Nanobody mutations against a Bacillales acylphosphatase

An aspartate projects from a helix in the middle of this site on the target, an acylphosphatase from Bacillales. Charged residues line the same helix, and hydrophobic side chains lie between it and a neighbouring strand.

Target sequence: MIKQHIVVHGKVQGVGFRNFTLAEARKLGIKGWVRNKANGTVEIEAEGTEKKMGHFLDSIAEGSKFSKVQNLDISEIDAVQHKGTFEVKY

Starting nanobody: EVQLVESGGGLVQPGGSLTLSCAASGFTISTYLLAWYRQAPGKKRELVAYIFSSGLPTYMKSVKGRFTISRDNAKNSVYLQMNSLRAEDTAVYYCAALSTRSFEEYWGQGTLVTVSS

Predicted structure:
């Protein structure tokens, strides 16, 4: 199991990126959450197998149709807060 | 036969540099997420860097600014340039490939990097 905190930089707010992230996470069985940050970034905490996390992160790096992902800052973390699913936080 | 073969490991002084290479055979890397992992003695394997199928790289905090991951799809290879090496970088380094269209993953056998005076 991989547990990661991810900050997504680029044109990633106001373009459907959180819902894109939610859809990808649920498709892959990734647990965690996504939210917009006041500084214009998108913040994700995510948990899954190495294989599923790799696919999830590759999808996030490619981004949705109207987004432009410029950088991902990834840190390993000890725990991801979730109830067995992936959710949008506001 | 699918293989990933790492090379370029060795003994290096603190502050030195090494370039690791990983050559893929039996599959084409262009649609794969590529990664370097490392495992120090007695520790869990840890992520070092990803390079996504788009070409976007990302790095763990401990190596950011010192290491550079790159891919060359024409040569079917992935590289890790390691600069400003420290004793804590001593580990066996593994290259890995993850399919973006299936859950297939491939791993190399590893190459040893020792940073010691």
């Amino acid at each position: 199991m991989i547990k990661q905190h991810i900050v997504v930089h680029g044109k990633v707010q106001g373009v459907g990126f959180r819902n894109f992230t939610l859809a990808e996470a649920r498709k892959l069985g990734i647990k965690g959450w996504v939210r917009n940050k006041a500084n214009g970034t998108v913040e994700i905490e995510a948990e899954g197998t190495e294989k599923k996390m790799g696919h999830f992160l590759d999808s996030i790096a490619e981004g949705s149709k109207f987004s432009k992902v410029q950088n991902l800052d990834i840190s390993e973390i000890d725990a991801v807060q979730h109830k067995g699913t992936f959710e949008v936080k506001y | 036969e699918v293989q990933l073969v790492e090379s370029g490991g060795g003994l290096v002084q603190p502050g030195g540099s090494l370039t690791l290479s990983c050559a893929a055979s039996g599959f084409t890397i262009s649609t794969y997420l590529l990664a370097w992992y490392r495992q120090a003695p007695g520790k869990k394997r840890e992520l070092v860097a990803y390079i996504f199928s788009s070409g976007l790289p990302t790095y763990m905090k401990s190596v950011k600014g010192r290491f550079t991951i790159s891919r060359d799809n024409a040569k079917n290879s992935v590289y890790l340039q390691m600069n400003s090496l420290r004793a804590e970088d001593t580990a066996v380094y593994y290259c890995a490939a993850l399919s973006t269209r299936s859950f297939e993953e491939y791993w190399g056998q590893g190459t040893l990097v020792t940073v010691s005076s």

Residues are numbered sequentially along each chain, not by an antibody scheme. The aspartate is target D58, which meets both CDR2 and CDR3 of the starting binder. All structures and binding outcomes here are computed predictions rather than measurements. Each mutant is made from, and compared with, the best design so far, called the parent.

1. Problem: Is the L56R, P57H mutant predicted to bind worse than the parent? Solution: Yes, far worse. In the parent's CDR2, L56 rests against target A61 and N71, while P57 only grazes N71. The mutant has no reliable placement on the target, and the effects of the two mutations cannot be separated.

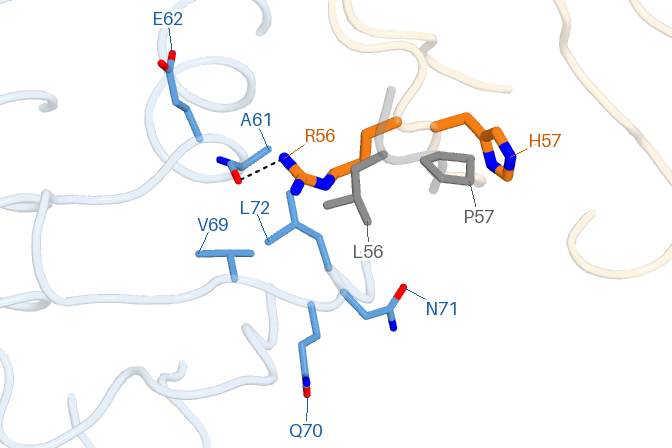
L56R and P57H near target A61, E62 and V69 to L72, with old side chains in gray, new ones in orange and target residues in blue. Throughout, dashed lines are the polar contacts of just the one model drawn; only those that persist from model to model count as bonds in the text.

2. Problem: Were the binder to carry E105L, how would it fare? Solution: Likely better than the parent, so E105L is kept. Both side chains at this CDR3 position lie against target K51, and binder L98 gains contacts with target K51 and G54. Leucine may suit the lysine's hydrocarbon stem while removing a negative charge near target E50.

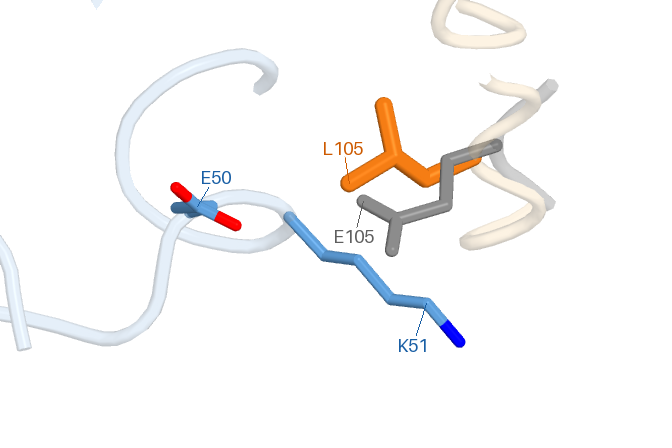
E105L beside target E50 and K51.

3. Problem: What happens to affinity when F52A is introduced? Solution: Predicted affinity falls sharply. In CDR2, the F52 ring touches target L57, D58, A61 and L72, spanning helix and strand. Alanine yields no dependable bound structure, probably because a methyl group cannot fill that space.

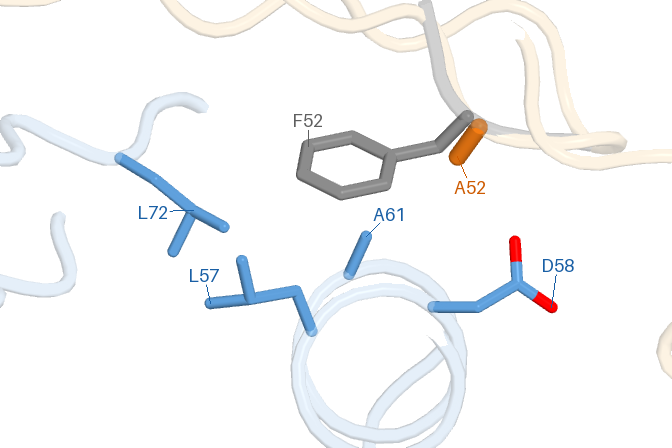
F52A among target L57, D58, A61 and L72.

4. Problem: Is S53Y deleterious to binding? Solution: Yes, it is predicted to be strongly deleterious. S53 in CDR2 hydrogen bonds to target D58 through both its backbone and its hydroxyl. With tyrosine, the binder's placement becomes uncertain, perhaps because the rigid ring cannot fit while the backbone stays close to the aspartate.

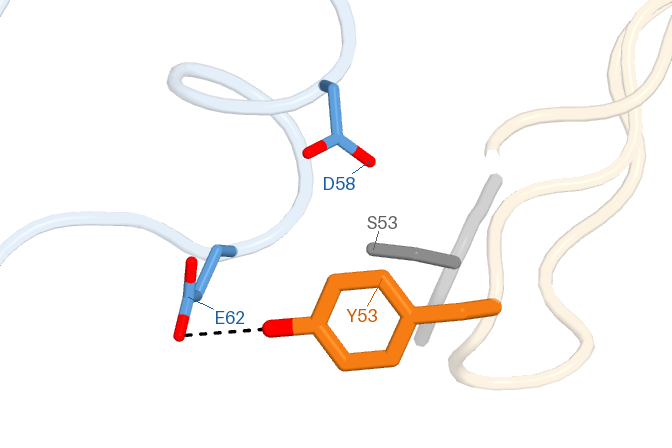
S53Y near target D58 and E62.

5. Problem: Is the Y50D mutant worse at binding than the parent? Solution: Yes, it is computed to be much worse. Y50 in CDR2 covers target L57 and I74, whereas the mutant has no convincing docked arrangement. Placing a carboxylate against these hydrophobic residues probably strips away its water without offering a polar partner.

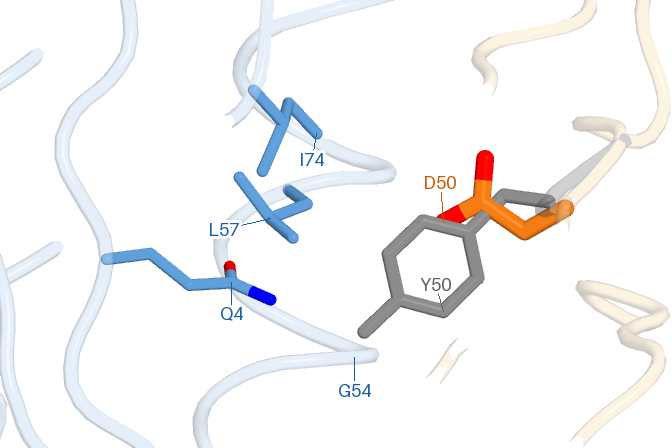
Y50D, laid onto the parent's pose, with target Q4, G54, L57 and I74.

6. Problem: How would a binder carrying S102N and F103R fare? Solution: Likely worse than the parent. In CDR3, S102 brushes target H55, while N102 makes no lasting contact. Binder F103 touches target L28 and H55 and hydrogen bonds through its backbone to target K51; arginine keeps only the H55 contact. Binder L98 also loses target K51. Reduced packing may explain the decline, though neither mutation is tested alone.

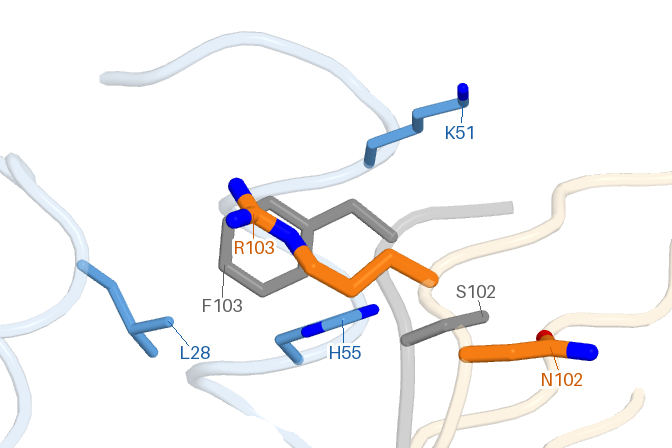
S102N and F103R near target L28, K51 and H55.

7. Problem: What happens to affinity with S54N and F103L? Solution: Predicted affinity rises, and both mutations pass into the parent. In CDR2, S54 has no stable partner, but N54 hydrogen bonds to the backbone of target A61. Binder L103 lies against target K51 and H55, giving up the L28 contact and the backbone bond, and binder L56 gains target Q70. The new hydrogen bond plausibly helps, but the credit belongs to the pair.

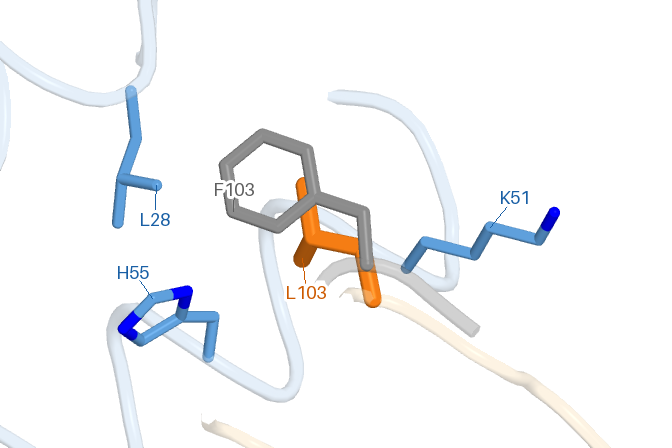
F103L with target L28, K51 and H55.

8. Problem: Is S53T deleterious to binding? Solution: No, it is predicted to be neutral, and the parent keeps serine. Threonine preserves both hydrogen bonds to target D58 and adds some packing against it. The shared hydroxyl appears to do the same job, with little gained from the extra methyl group.

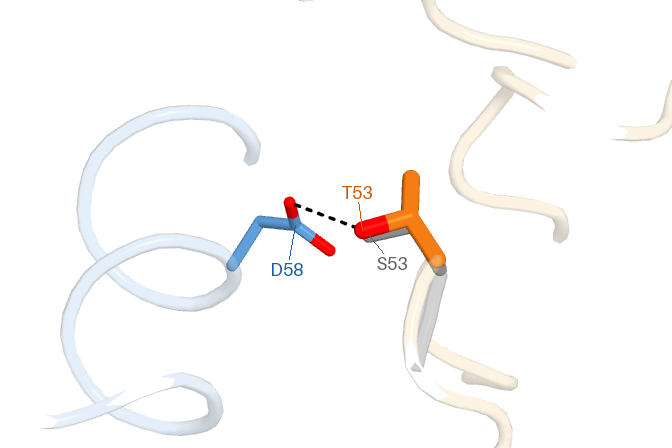
S53T beside target D58.

9. Problem: Does the S53R mutant bind worse than the parent? Solution: No, it is modelled as equivalent and is not adopted. Arginine keeps the backbone bond to target D58, lies along that residue, and replaces the hydroxyl's bond with salt bridges to target D58 and E62. Meanwhile, binder Y50 loses target I74 and binder L103 loses target K51, so gains and losses may cancel.

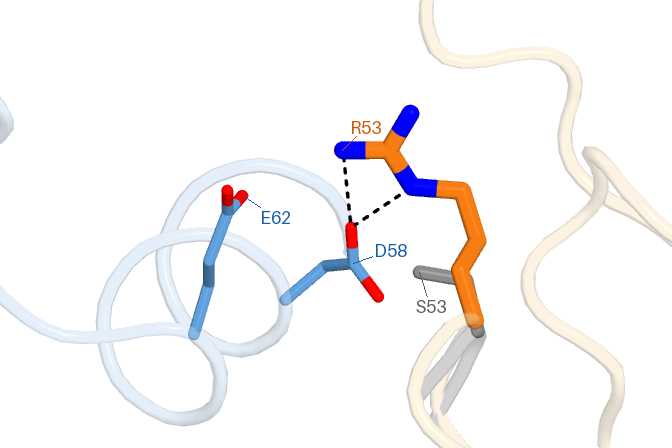
S53R with target D58 and E62.

10. Problem: Were the binder to carry T100E, how would it fare? Solution: Likely far worse than the parent. T100 in CDR3 nestles against target H55 and D58, with a backbone hydrogen bond to H55. Glutamate instead brings a negative charge close to D58, and binder L98 and L103 both lose target K51. Repulsion probably unsettles the loop.

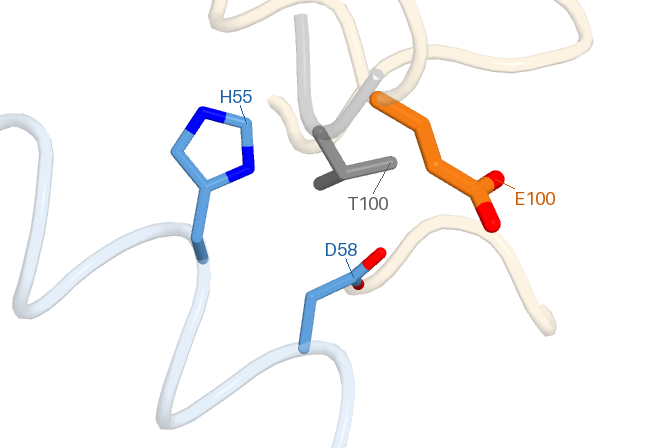
T100E near target H55 and D58.

11. Problem: What happens to affinity when T58I and L103V are introduced? Solution: Computed affinity drops steeply. In CDR2, I58 still touches target L72 and I74 but lacks threonine's hydrogen bond to the L72 backbone. Binder V103 retains the contacts with target K51 and H55, while binder L56 loses target Q70. The missing hydroxyl is a likely cause, although the shorter valine may contribute.

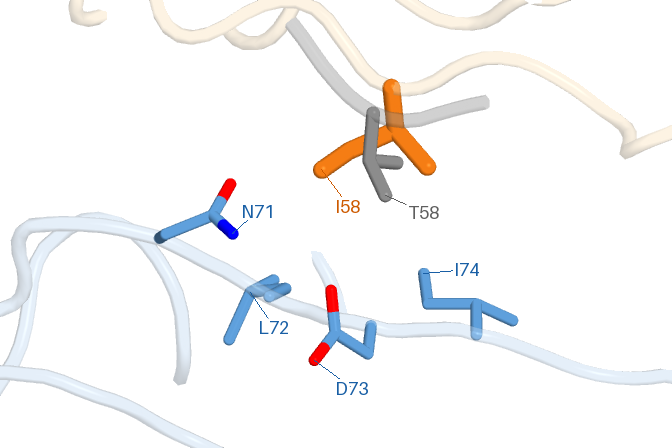
T58I alongside target N71, L72, D73 and I74.

12. Problem: Is F52S deleterious to binding? Solution: Yes, severely so in the prediction. Without the ring that covers target L57, D58, A61 and L72, no trustworthy complex emerges. Serine is small, like alanine, and also polar, so it seems poorly matched to this largely hydrophobic patch.

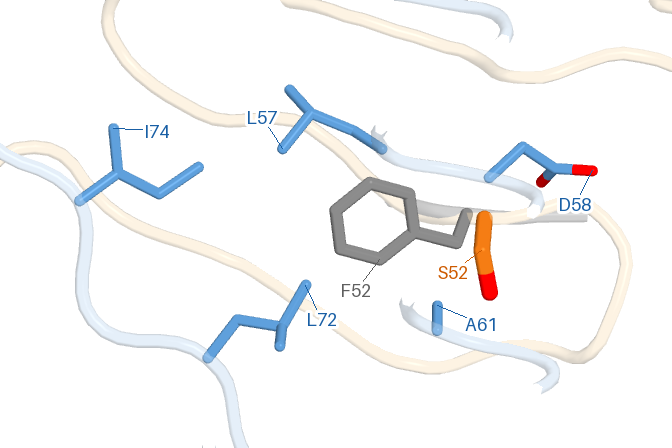
F52S among target L57, D58, A61, L72 and I74.

13. Problem: Is the S53T, L56I mutant worse at binding than the parent? Solution: No, predicted binding is about the same, and the parent stands. Binder T53 again keeps both hydrogen bonds to target D58. At binder position 56, isoleucine trades contacts with target Q70 and N71 for one with V69, which suggests some latitude in how an aliphatic side chain meets this strand.

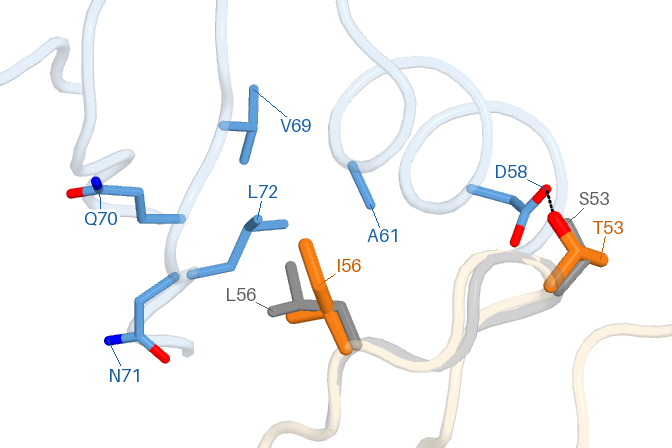
S53T and L56I with target D58, A61 and V69 to L72.

14. Problem: How would the binder fare with Y50I? Solution: Likely better, and this mutant becomes the parent. Isoleucine only skims target L57 and I74, where tyrosine makes fuller contact, but binder framework residue Y37 gains a hydrogen bond to target E50. A smaller nonpolar side chain may let the binder settle differently; the local contacts alone do not explain the gain.

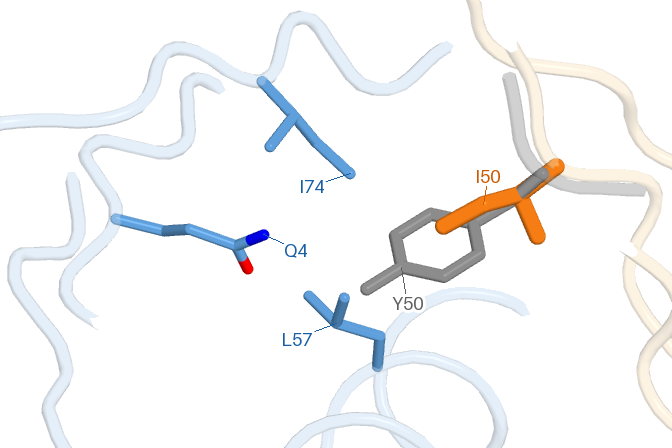
Y50I near target Q4, L57 and I74.

15. Problem: What happens to affinity when T100K is introduced? Solution: Predicted affinity falls. Lysine forms a salt bridge with target E62 but gives up the backbone bond to target H55 and the close fit against H55 and D58. Binder L98 shifts from target K51 to H55. Since both long, charged replacements fare worse, threonine's compact shape may be what matters here.

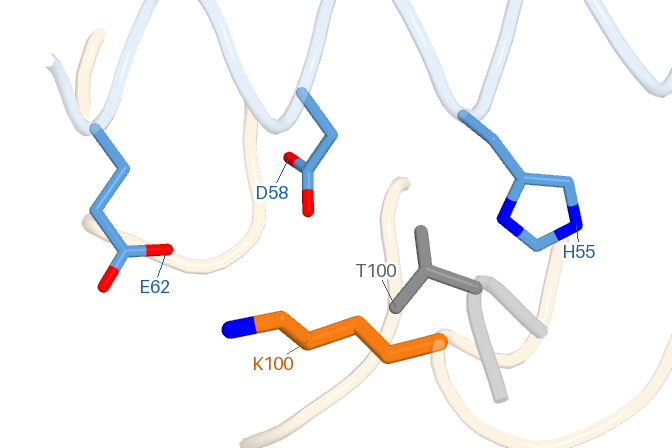
T100K with target H55, D58 and E62.

16. Problem: Is the combination of T58V and L105R deleterious to binding? Solution: Yes, it is modelled as highly deleterious. Binder V58 touches target L72 and I74 but cannot make the hydroxyl's bond to the L72 backbone. Binder R105 gains a salt bridge with target E50 while losing target K51, and binder L56 loses target Q70. Either mutation could be responsible, though losing the hydroxyl at binder position 58 again accompanies a large drop.

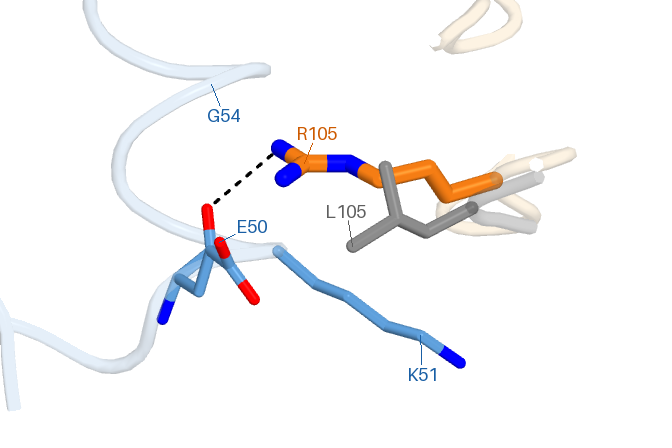
L105R near target E50, K51 and G54.

17. Problem: Is the F52P mutant expected to bind worse than the parent? Solution: Yes, far worse. The ring's contacts with target L57, D58, A61 and L72 give way to an ill-defined complex. Proline may distort CDR2, but the similar results with alanine and serine point to the missing ring as the common cause.

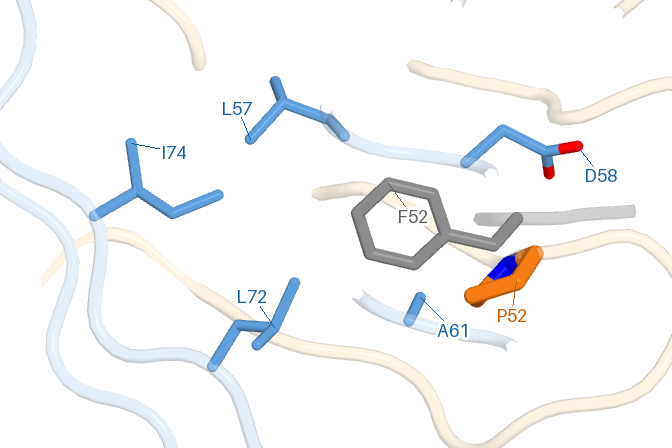
F52P among target L57, D58, A61, L72 and I74.

18. Problem: Were the binder to carry I50F and L98N, how would it fare? Solution: Likely worse than the parent. Binder F50 restores fuller contact with target L57 and I74, but the bond from binder Y37 to target E50 disappears. In CDR3, N98 stays against target G54 and swaps packing on target K51 for a hydrogen bond to its backbone. The cost could come from the returning ring, the more polar asparagine, or both.

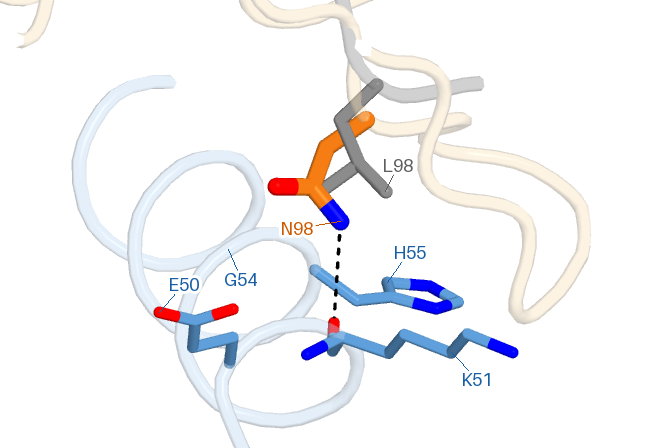
L98N with target E50, K51, G54 and H55.

The best design overall is mutant 14, which carries Y50I, S54N, F103L and E105L. It is predicted to bind far better than the starting nanobody, and its interface is modelled with confidence.

Final sequence: EVQLVESGGGLVQPGGSLTLSCAASGFTISTYLLAWYRQAPGKKRELVAIIFSNGLPTYMKSVKGRFTISRDNAKNSVYLQMNSLRAEDTAVYYCAALSTRSLELYWGQGTLVTVSS

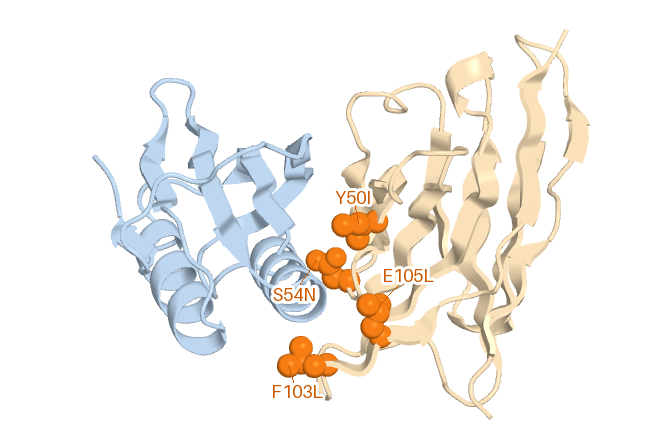
The whole final complex, with the target in pale blue, the binder in pale orange and side chains that differ from the start as orange spheres.

What does this target want from a binder? In CDR2, the predictions favor phenylalanine at position 52, spanning target L57, D58, A61 and L72, with hydrogen bonds around it. Binder S53 bonds to target D58, and binder N54 and T58 bond to the backbones of target A61 and L72, although the evidence for N54 and T58 comes from double mutants. Binder position 53 also accepts threonine or arginine, position 56 accepts leucine or isoleucine, and position 50 does best with isoleucine among the residues tried.

In CDR3, the predictions favor a compact threonine at 100 against target H55 and D58, and leucines at 98, 103 and 105 around target K51. Of these leucines, only L105 is supported by a single mutation.

On the binder, they argue against small residues at 52, tyrosine at 53, aspartate at 50, long charged side chains at 100 and, more tentatively, removing the hydroxyl at 58. Although the target helix is rich in charge, no mutant that adds a salt bridge improves predicted binding; well-fitted nonpolar side chains and neutral hydrogen bonding groups fare better.